# Reshaping a minibinder against a YdhG-like protein

The binder covered a mixed surface of strands, loops and helices on a YdhG-like domain-containing protein from Actinomycetota, where aromatic side chains lay among lysines. All structures and changes in binding were computed, not measured in the lab.

Target sequence: MSVIDHHLKKFSGAQLETLQHLRETILSIVPQAKETLSYGMPAFEIDGKVVAGFDGFKNHCSYFPHSGSVLEELEDFPEWCEVSKGTLKFPIGKKLPKTLVRKLISVRRRQITEKQKGRSSVKPKK

Starting minibinder, 76 residues: MLSVEELKEILREALGGEEPDLEEFKEFVEEARARGDSVSDKSIAPGAMMVYFGLDDDTIDRAYRKIMRKIEERRQ

Predicted starting complex, target first:
């Protein structure tokens, strides 16, 4: 049983269902990610870097890109989402589309890769 | 236990001295207080703030340590 399984035990009903669906969506996109807690909140790590996070709150759910610039690179969020620099809020009972979650993770992973390329000379292909 | 003013000082330092969005900060504080009963705020609240505002963990950790050191110096 993962640390996220234990963390989610404090939720119930529609909120738990919403959070579990998001968790499963993330894992379907990055099945090799390590489930962990980052400052007490669910997170997914690849090679020591968090690529996605989430949690439940009193009256909503949130997705955390773990980057201050991922959300600003995207457009066309569902109208029921609230977007800030580091947080994508969505209502209990609303499920983030897999296509949106894939874009969020892809932007974050591209940022991680570009930061790594910036440390080395990346002129050659392969 | 961190005060609201101490949290705001930490956030400002982590933003490189820029003023944070005060409405977003107030919302974060309300959410953190609703959840804070179950954990030590000292080790969790700054990290949760980092995630909420899209900061990296080294940045918020350094800001936290710097601000807390200054607060202790003022009380002496």
């Amino acid at each position: 049983m993962s640390v996220i399984d234990h963390h989610l035990k404090k939720f119930s009903g529609a909120q738990l269902e919403t959070l579990q669906h998001l968790r499963e969506t993330i894992l379907s996109i990055v099945p090799q990610a390590k489930e962990t807690l980052s400052y007490g909140m669910p997170a997914f790590e690849i090679d020591g870097k968090v690529v996605a996070g989430f949690d439940g709150f009193k009256n909503h759910c949130s997705y955390f890109p773990h980057s201050g610039s991922v959300l600003e690179e995207l457009e066309d969020f569902p109208e029921w989402c609230e977007v800030s620099k580091g947080t994508l809020k969505f209502p209990i009972g609303k499920k983030l589309p897999k296509t949106l979650v894939r874009k969020l993770i892809s932007v974050r992973r591209r940022q991680i890769t570009e930061k790594q390329k910036g440390r080395s000379s990346v002129k050659p292909k392969k | 236990m961190l005060s609201v003013e101490e949290l705001k000082e930490i956030l400002r330092e982590a933003l490189g001295g820029e003023e944070p969005d005060l409405e977003e900060f107030k919302e974060f504080v309300e959410e953190a207080r609703a959840r804070g009963d179950s954990v030590s705020d000292k080790s969790i609240a700054p990290g949760a703030m980092m995630v909420y505002f899209g900061l990296d963990d080294d940045t918020i950790d350094r800001a936290y340590r710097k601000i807390m050191r200054k607060i202790e110096e003022r009380r002496q």

Initially, the binder's helix 2 lay against target Phe57 and Asp55, while helix 3 met target Tyr39, Met41, Phe64 and His66. Each design was made from, and compared with, the best one so far, called the current lead. Substitutions always refer to the binder.

## 1. Ala48 to Tyr, Tyr52 to Met

Per the model, Ala48 to Tyr with Tyr52 to Met probably left recognition of the target intact. In helix 3, position 48 lost its faint contact, and Met52 gave up the tyrosine's packing on target Phe64 and backbone hydrogen bond to Thr87. Binder Met50 reached target Phe64 and His66, perhaps compensating. Neither substitution was kept.

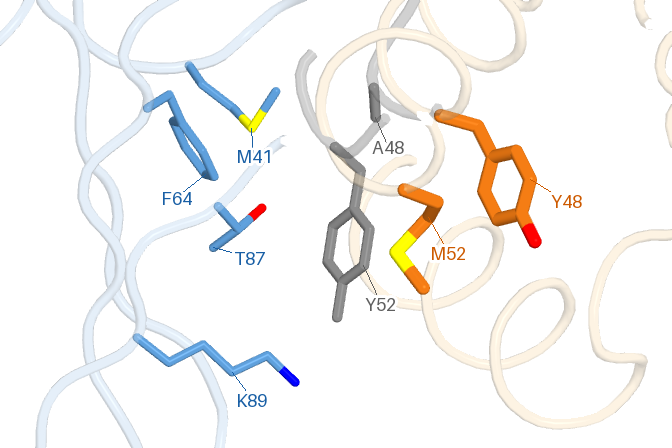
Ala48 to Tyr and Tyr52 to Met near target Met41, Phe64 and Thr87, with old side chains gray, new ones orange and target residues blue. These views use one predicted model apiece and draw its polar contacts as dashes; only those that persist from model to model count as bonds in the text.

## 2. Arg35 to Glu, Asp57 to Lys

Binding-wise, the variant with Arg35 to Glu and Asp57 to Lys was predicted to be severely impaired. It had no reliable placement. Arg35, in helix 2, had formed a salt bridge with target Asp55, which glutamate would be expected to repel. Asp57, in helix 4, had only grazed target Tyr39.

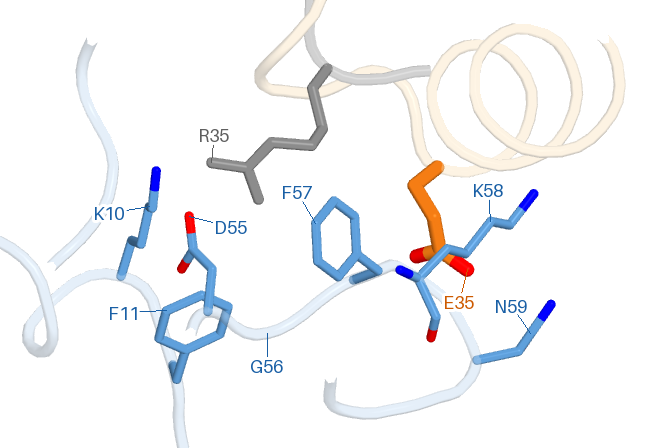
Arg35 to Glu, overlaid on the earlier pose, near target Lys10, Asp55 and Phe57.

## 3. Ala48 to Val, Phe53 to Met

In silico, affinity with Ala48 to Val and Phe53 to Met declined relative to the current lead. Both original helix 3 residues had touched the target only lightly, Ala48 at Tyr39 and Met41, Phe53 at Lys85 and Gly86. The variant's position was uncertain, and those contacts did not explain the decline.

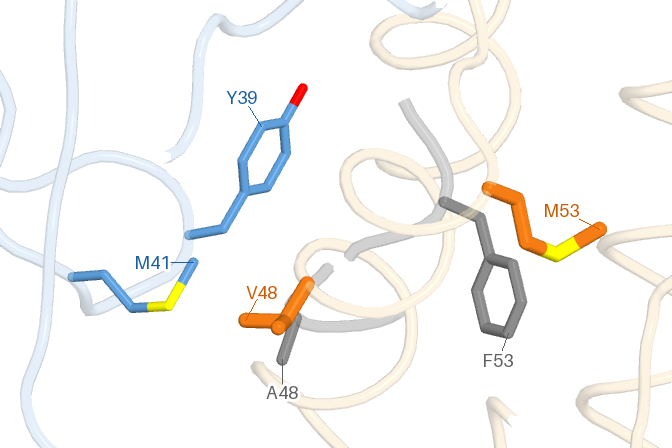
Ala48 to Val and Phe53 to Met, with target Tyr39 and Met41.

## 4. Glu27 to Gln, Gly54 to Tyr

Predicted binding after Glu27 to Gln and Gly54 to Tyr was far worse than that of the current lead. No dependable pose emerged. Glutamine removed the charge that had paired with target Lys89. Gly54, in a loop, had hydrogen-bonded backbone to backbone with target Gly68, an approach that may leave no room for a ring.

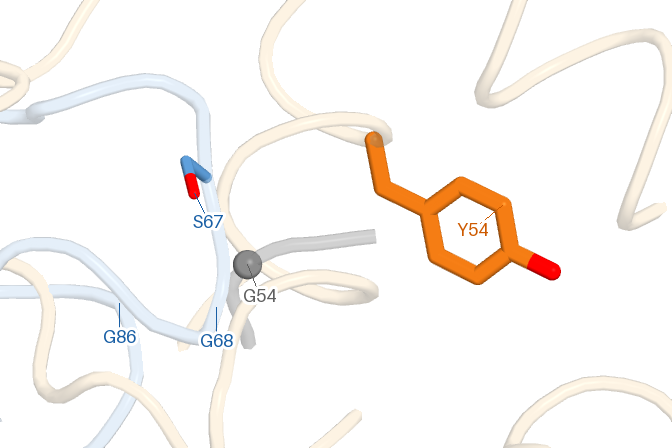
Gly54 to Tyr, overlaid on the earlier pose, near target Ser67, Gly68 and Gly86.

## 5. Glu31 to Trp, Phe53 to Asp

Here Glu31 to Trp and Phe53 to Asp were examined. Modelled binding was greatly diminished, and the complex was poorly defined. Glu31 had rested on target Phe57, where tryptophan may have been too bulky, while aspartate put a charge in place of a hydrophobic ring. Either could have been responsible.

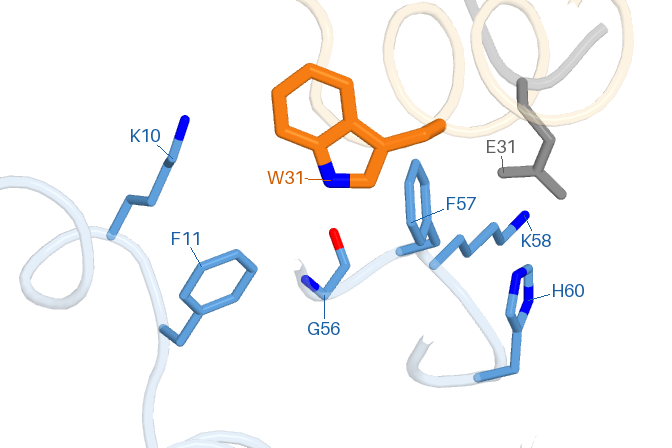
Glu31 to Trp near target Phe57 and Lys58.

## 6. Glu27 to Asp, Arg35 to Glu

The variant with Glu27 to Asp and Arg35 to Glu was predicted to bind the target much worse. It could not be placed with confidence. Aspartate shortened the side chain that had reached target Lys89. The repeated drop with Glu35 suggested that an acid near target Asp55 was unwelcome, although it was never tested alone.

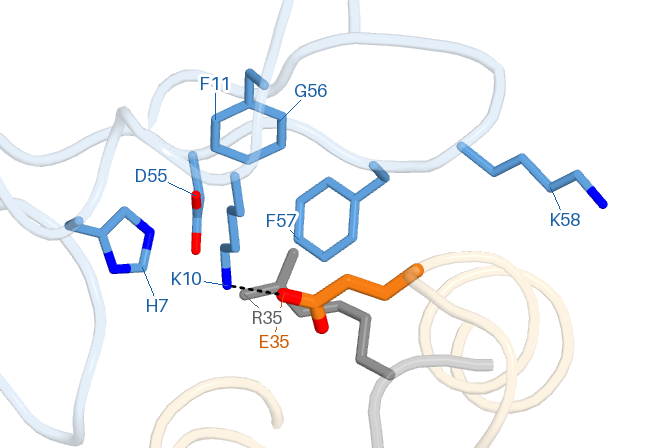
Arg35 to Glu near target Lys10, Asp55 and Phe57.

## 7. Met50 to Ile, Phe53 to Leu

Per the model, Met50 to Ile with Phe53 to Leu probably impaired recognition of the target. Both stayed hydrophobic, yet the pose became uncertain. Met50 had lain against target Tyr39, and a shorter, branched isoleucine may have followed that ring less well.

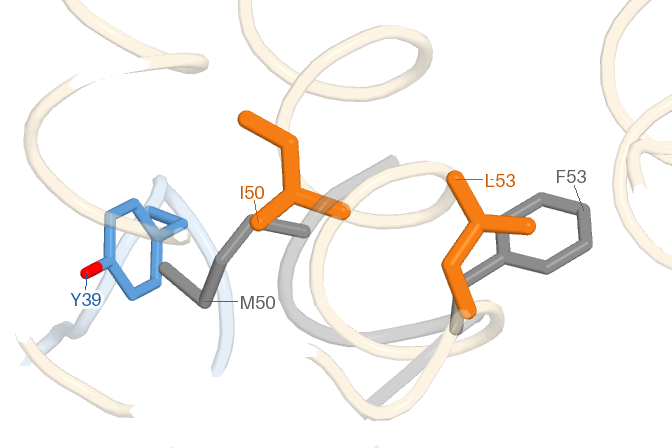
Met50 to Ile and Phe53 to Leu, with target Tyr39.

## 8. Ala32 to Met, Lys42 to Glu

Binding-wise, the variant with Ala32 to Met and Lys42 to Glu was predicted to be improved. Where alanine had made no lasting contact, Met32 reached from helix 2 to target Met41, plausibly adding hydrophobic packing. Position 42 stayed clear of the target.

The binder also shifted: Phe28 met target Phe57, Glu31 met Lys58, and Ser43 met Tyr39. Among the losses was the salt bridge from Glu27 to target Lys89. This design became the current lead.

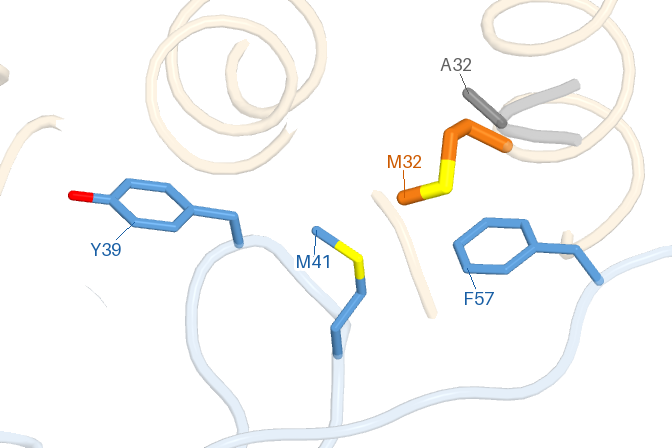
Ala32 to Met near target Tyr39, Met41 and Phe57, with the old binder overlaid on the new pose.

## 9. Asp57 to Ile, Ile60 to Val

In silico, affinity with Asp57 to Ile and Ile60 to Val fell below the current lead's. Both helix 4 positions faced target Tyr39. Ile57 traded a hydrogen bond for packing, while the smaller Val60 scarcely reached the ring. Binder Glu31 also lost its hold on target Lys58, so several causes were possible.

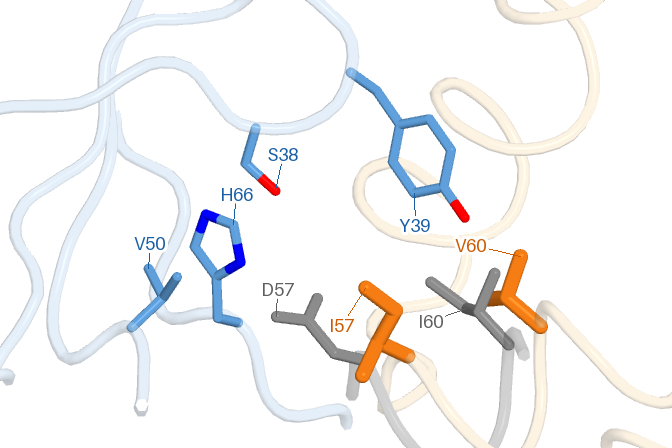
Asp57 to Ile and Ile60 to Val near target Tyr39 and His66.

## 10. Phe53 to Arg, Gly54 to Ala

Computed binding after Phe53 to Arg and Gly54 to Ala was far worse than the current lead's. No trustworthy pose was found. Arginine brought positive charge to a position near target Lys85, and even a methyl group might have disturbed Gly54's backbone bonds to target Ser67 and Gly68.

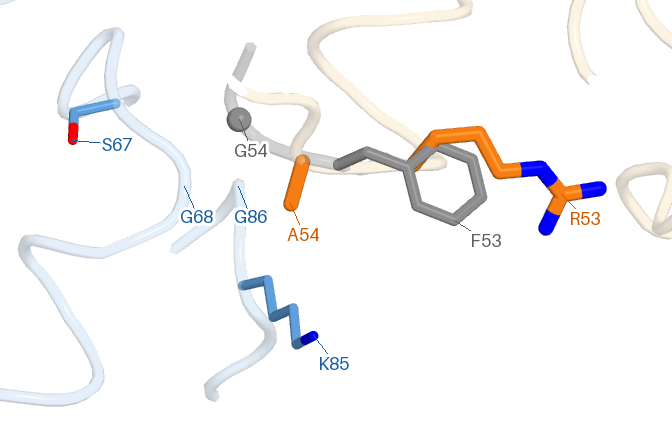
Phe53 to Arg and Gly54 to Ala near target Ser67, Gly68 and Lys85.

## 11. Met32 to Ile, Gly54 to Thr

Here Met32 to Ile and Gly54 to Thr were examined. Predicted binding was sharply diminished, with no settled placement. Isoleucine may have lacked methionine's reach toward target Met41. Every replacement of Gly54 had accompanied a large drop, suggesting that the loop needed glycine's small size or backbone freedom.

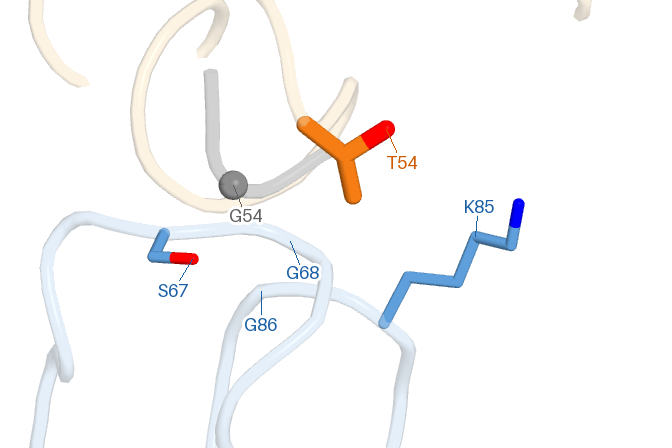
Gly54 to Thr near target Ser67, Gly68 and Gly86.

## 12. Arg35 to Leu, Phe53 to Gln

The variant with Arg35 to Leu and Phe53 to Gln was predicted to bind about as well as the current lead. Leu35 lost arginine's bonds to target Asp55 and Gly56, and Gln53 remained peripheral. The binder shifted, and its Asp37 formed a salt bridge with target Lys10, possibly offsetting the loss. Thus neither original residue appeared indispensable, but the lead was unchanged.

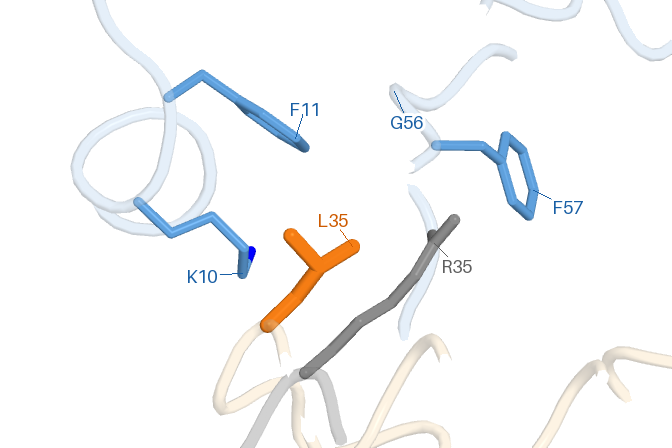
Arg35 to Leu near target Lys10, Phe11 and Phe57, with the old binder overlaid on the new pose.

## 13. Leu22 to Tyr, Ser43 to Ile

Per the model, Leu22 to Tyr with Ser43 to Ile probably enhanced recognition of the target greatly. Position 22, in helix 2, made no persistent contact before or after. Ile43, in helix 3, met target Tyr39 as serine had, but offered the ring more nonpolar surface. That was a plausible explanation, though an indirect effect of Tyr22 could not be excluded. Both were carried forward.

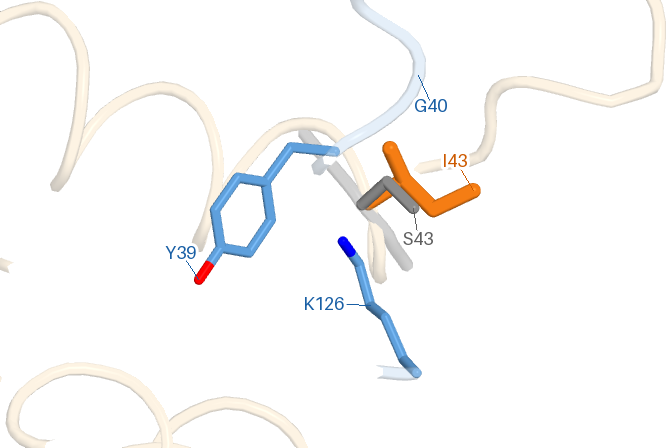
Ser43 to Ile near target Tyr39 and Gly40.

## 14. Pro46 to Met, Asp57 to Pro

Binding-wise, the variant with Pro46 to Met and Asp57 to Pro was predicted to be improved. Met46 kept proline's contact with target Tyr39, using a longer, flexible side chain that may have fitted better. Pro57 gave up the hydrogen bond to that tyrosine and only brushed it, His66 and Arg108, so the bond was evidently dispensable. This design became the current lead.

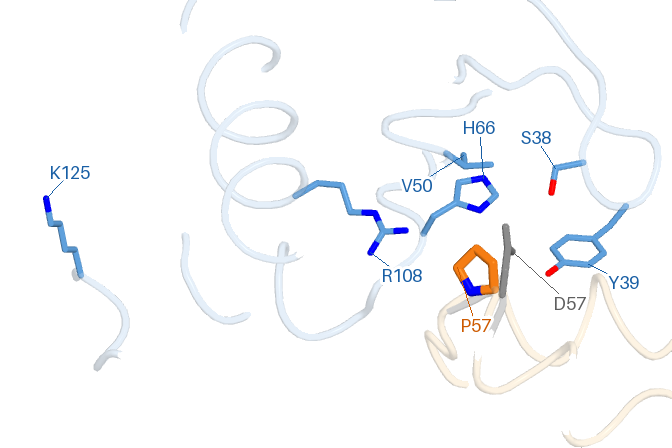
Asp57 to Pro near target Tyr39, His66 and Arg108.

## 15. Phe28 to Val, Arg35 to Val

In silico, affinity with Phe28 to Val and Arg35 to Val declined relative to the current lead. Val28 lost phenylalanine's packing against target Met41 and Phe57. Val35 touched target Lys10 and Met41 but lacked arginine's bonds to Asp55 and Gly56. New salt bridges elsewhere apparently did not compensate.

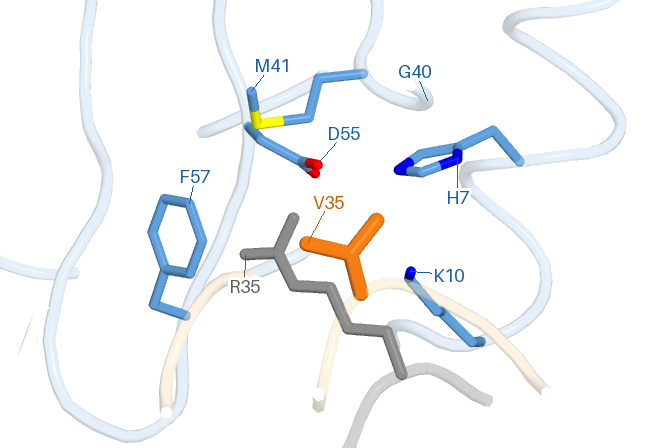
Arg35 to Val near target Lys10, Met41 and Asp55, with the old binder overlaid on the new pose.

## 16. Ile43 to Asn, Met46 to Arg

Modelled binding after Ile43 to Asn and Met46 to Arg was worse than the current lead's. Both new side chains still lay against target Tyr39. Their polarity probably suited the ring less well, a reminder that keeping a contact need not preserve its value.

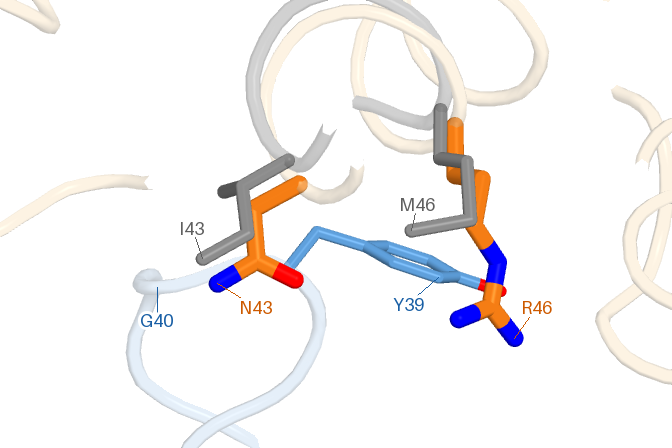
Ile43 to Asn and Met46 to Arg near target Tyr39 and Gly40.

## 17. Met46 to Gln, Gly47 to Asp

Here Met46 to Gln and Gly47 to Asp were examined. Computed binding was greatly diminished. Gln46 stayed on target Tyr39, and Asp47 pressed against Tyr39 and Met41, which glycine had only skimmed. Burying a charge against these largely nonpolar side chains was probably costly, and the polar glutamine may have contributed.

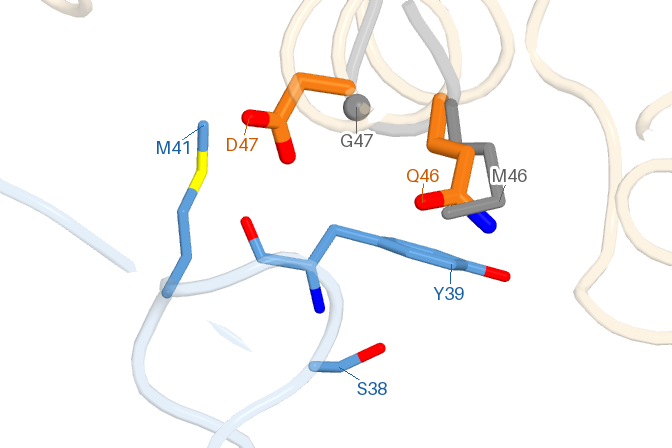
Met46 to Gln and Gly47 to Asp near target Tyr39 and Met41.

## 18. Phe28 to Tyr, Arg35 to Leu

The variant with Phe28 to Tyr and Arg35 to Leu was predicted to bind the target much worse. Tyr28 lost contact with target Met41 and Phe57, and Leu35 exchanged arginine's interactions for a backbone hydrogen bond to Lys10. Leucine had been tolerated in design 12, which cast suspicion on the added hydroxyl at position 28, although the backgrounds differed.

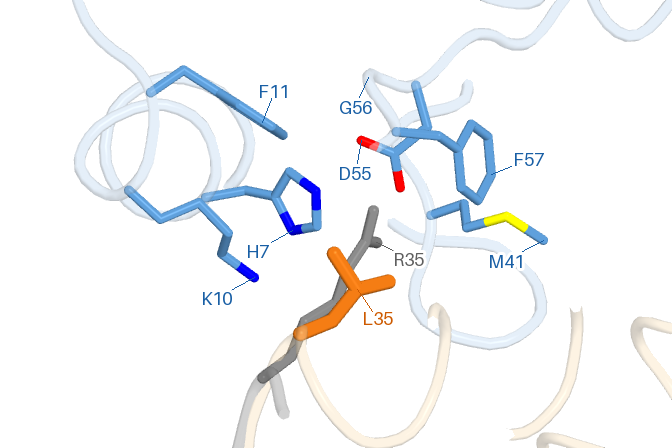
Arg35 to Leu near target Lys10, Asp55 and Phe57.

## What this target wanted from a binder

Design 14 was the best overall, with a confidently modelled interface and far better predicted binding than the start. It carried Tyr22, Met32, Glu42, Ile43, Met46 and Pro57.

Final sequence: MLSVEELKEILREALGGEEPDYEEFKEFVEEMRARGDSVSDEIIAMGAMMVYFGLDPDTIDRAYRKIMRKIEERRQ

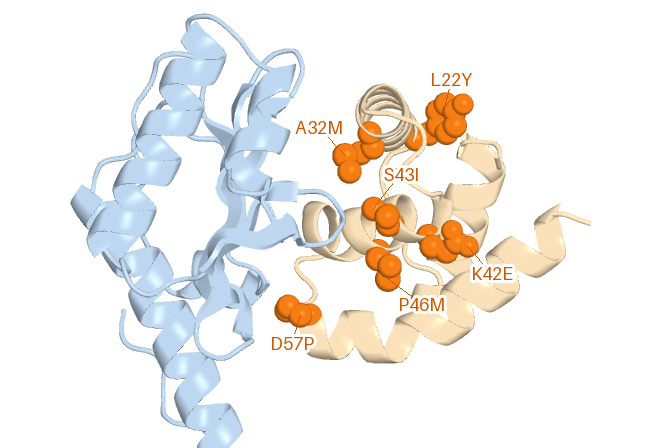
The final complex, with the target pale blue, the binder pale orange and side chains that differ from the start as orange spheres.

Because substitutions came in pairs, individual preferences remained inferences. The predictions favored hydrophobic side chains around target Tyr39, supplied by binder Ile43, Met46, Met50 and Ile60. They also favored Phe28 and Met32 against target Met41, with Phe28 reaching Phe57, and glycine at position 54 for the backbone bond to target Gly68. Binder Met50 and Val51 covered target Phe64.

Polar contacts completed the interface: binder Arg35 with target Asp55 and Gly56, Glu31 with the backbone of Lys58, and Asp56 and Asp58 with Lys115.

The predictions argued against replacing Gly54 or Phe28, placing an acid at position 35 or 47, and making positions 43 and 46 polar.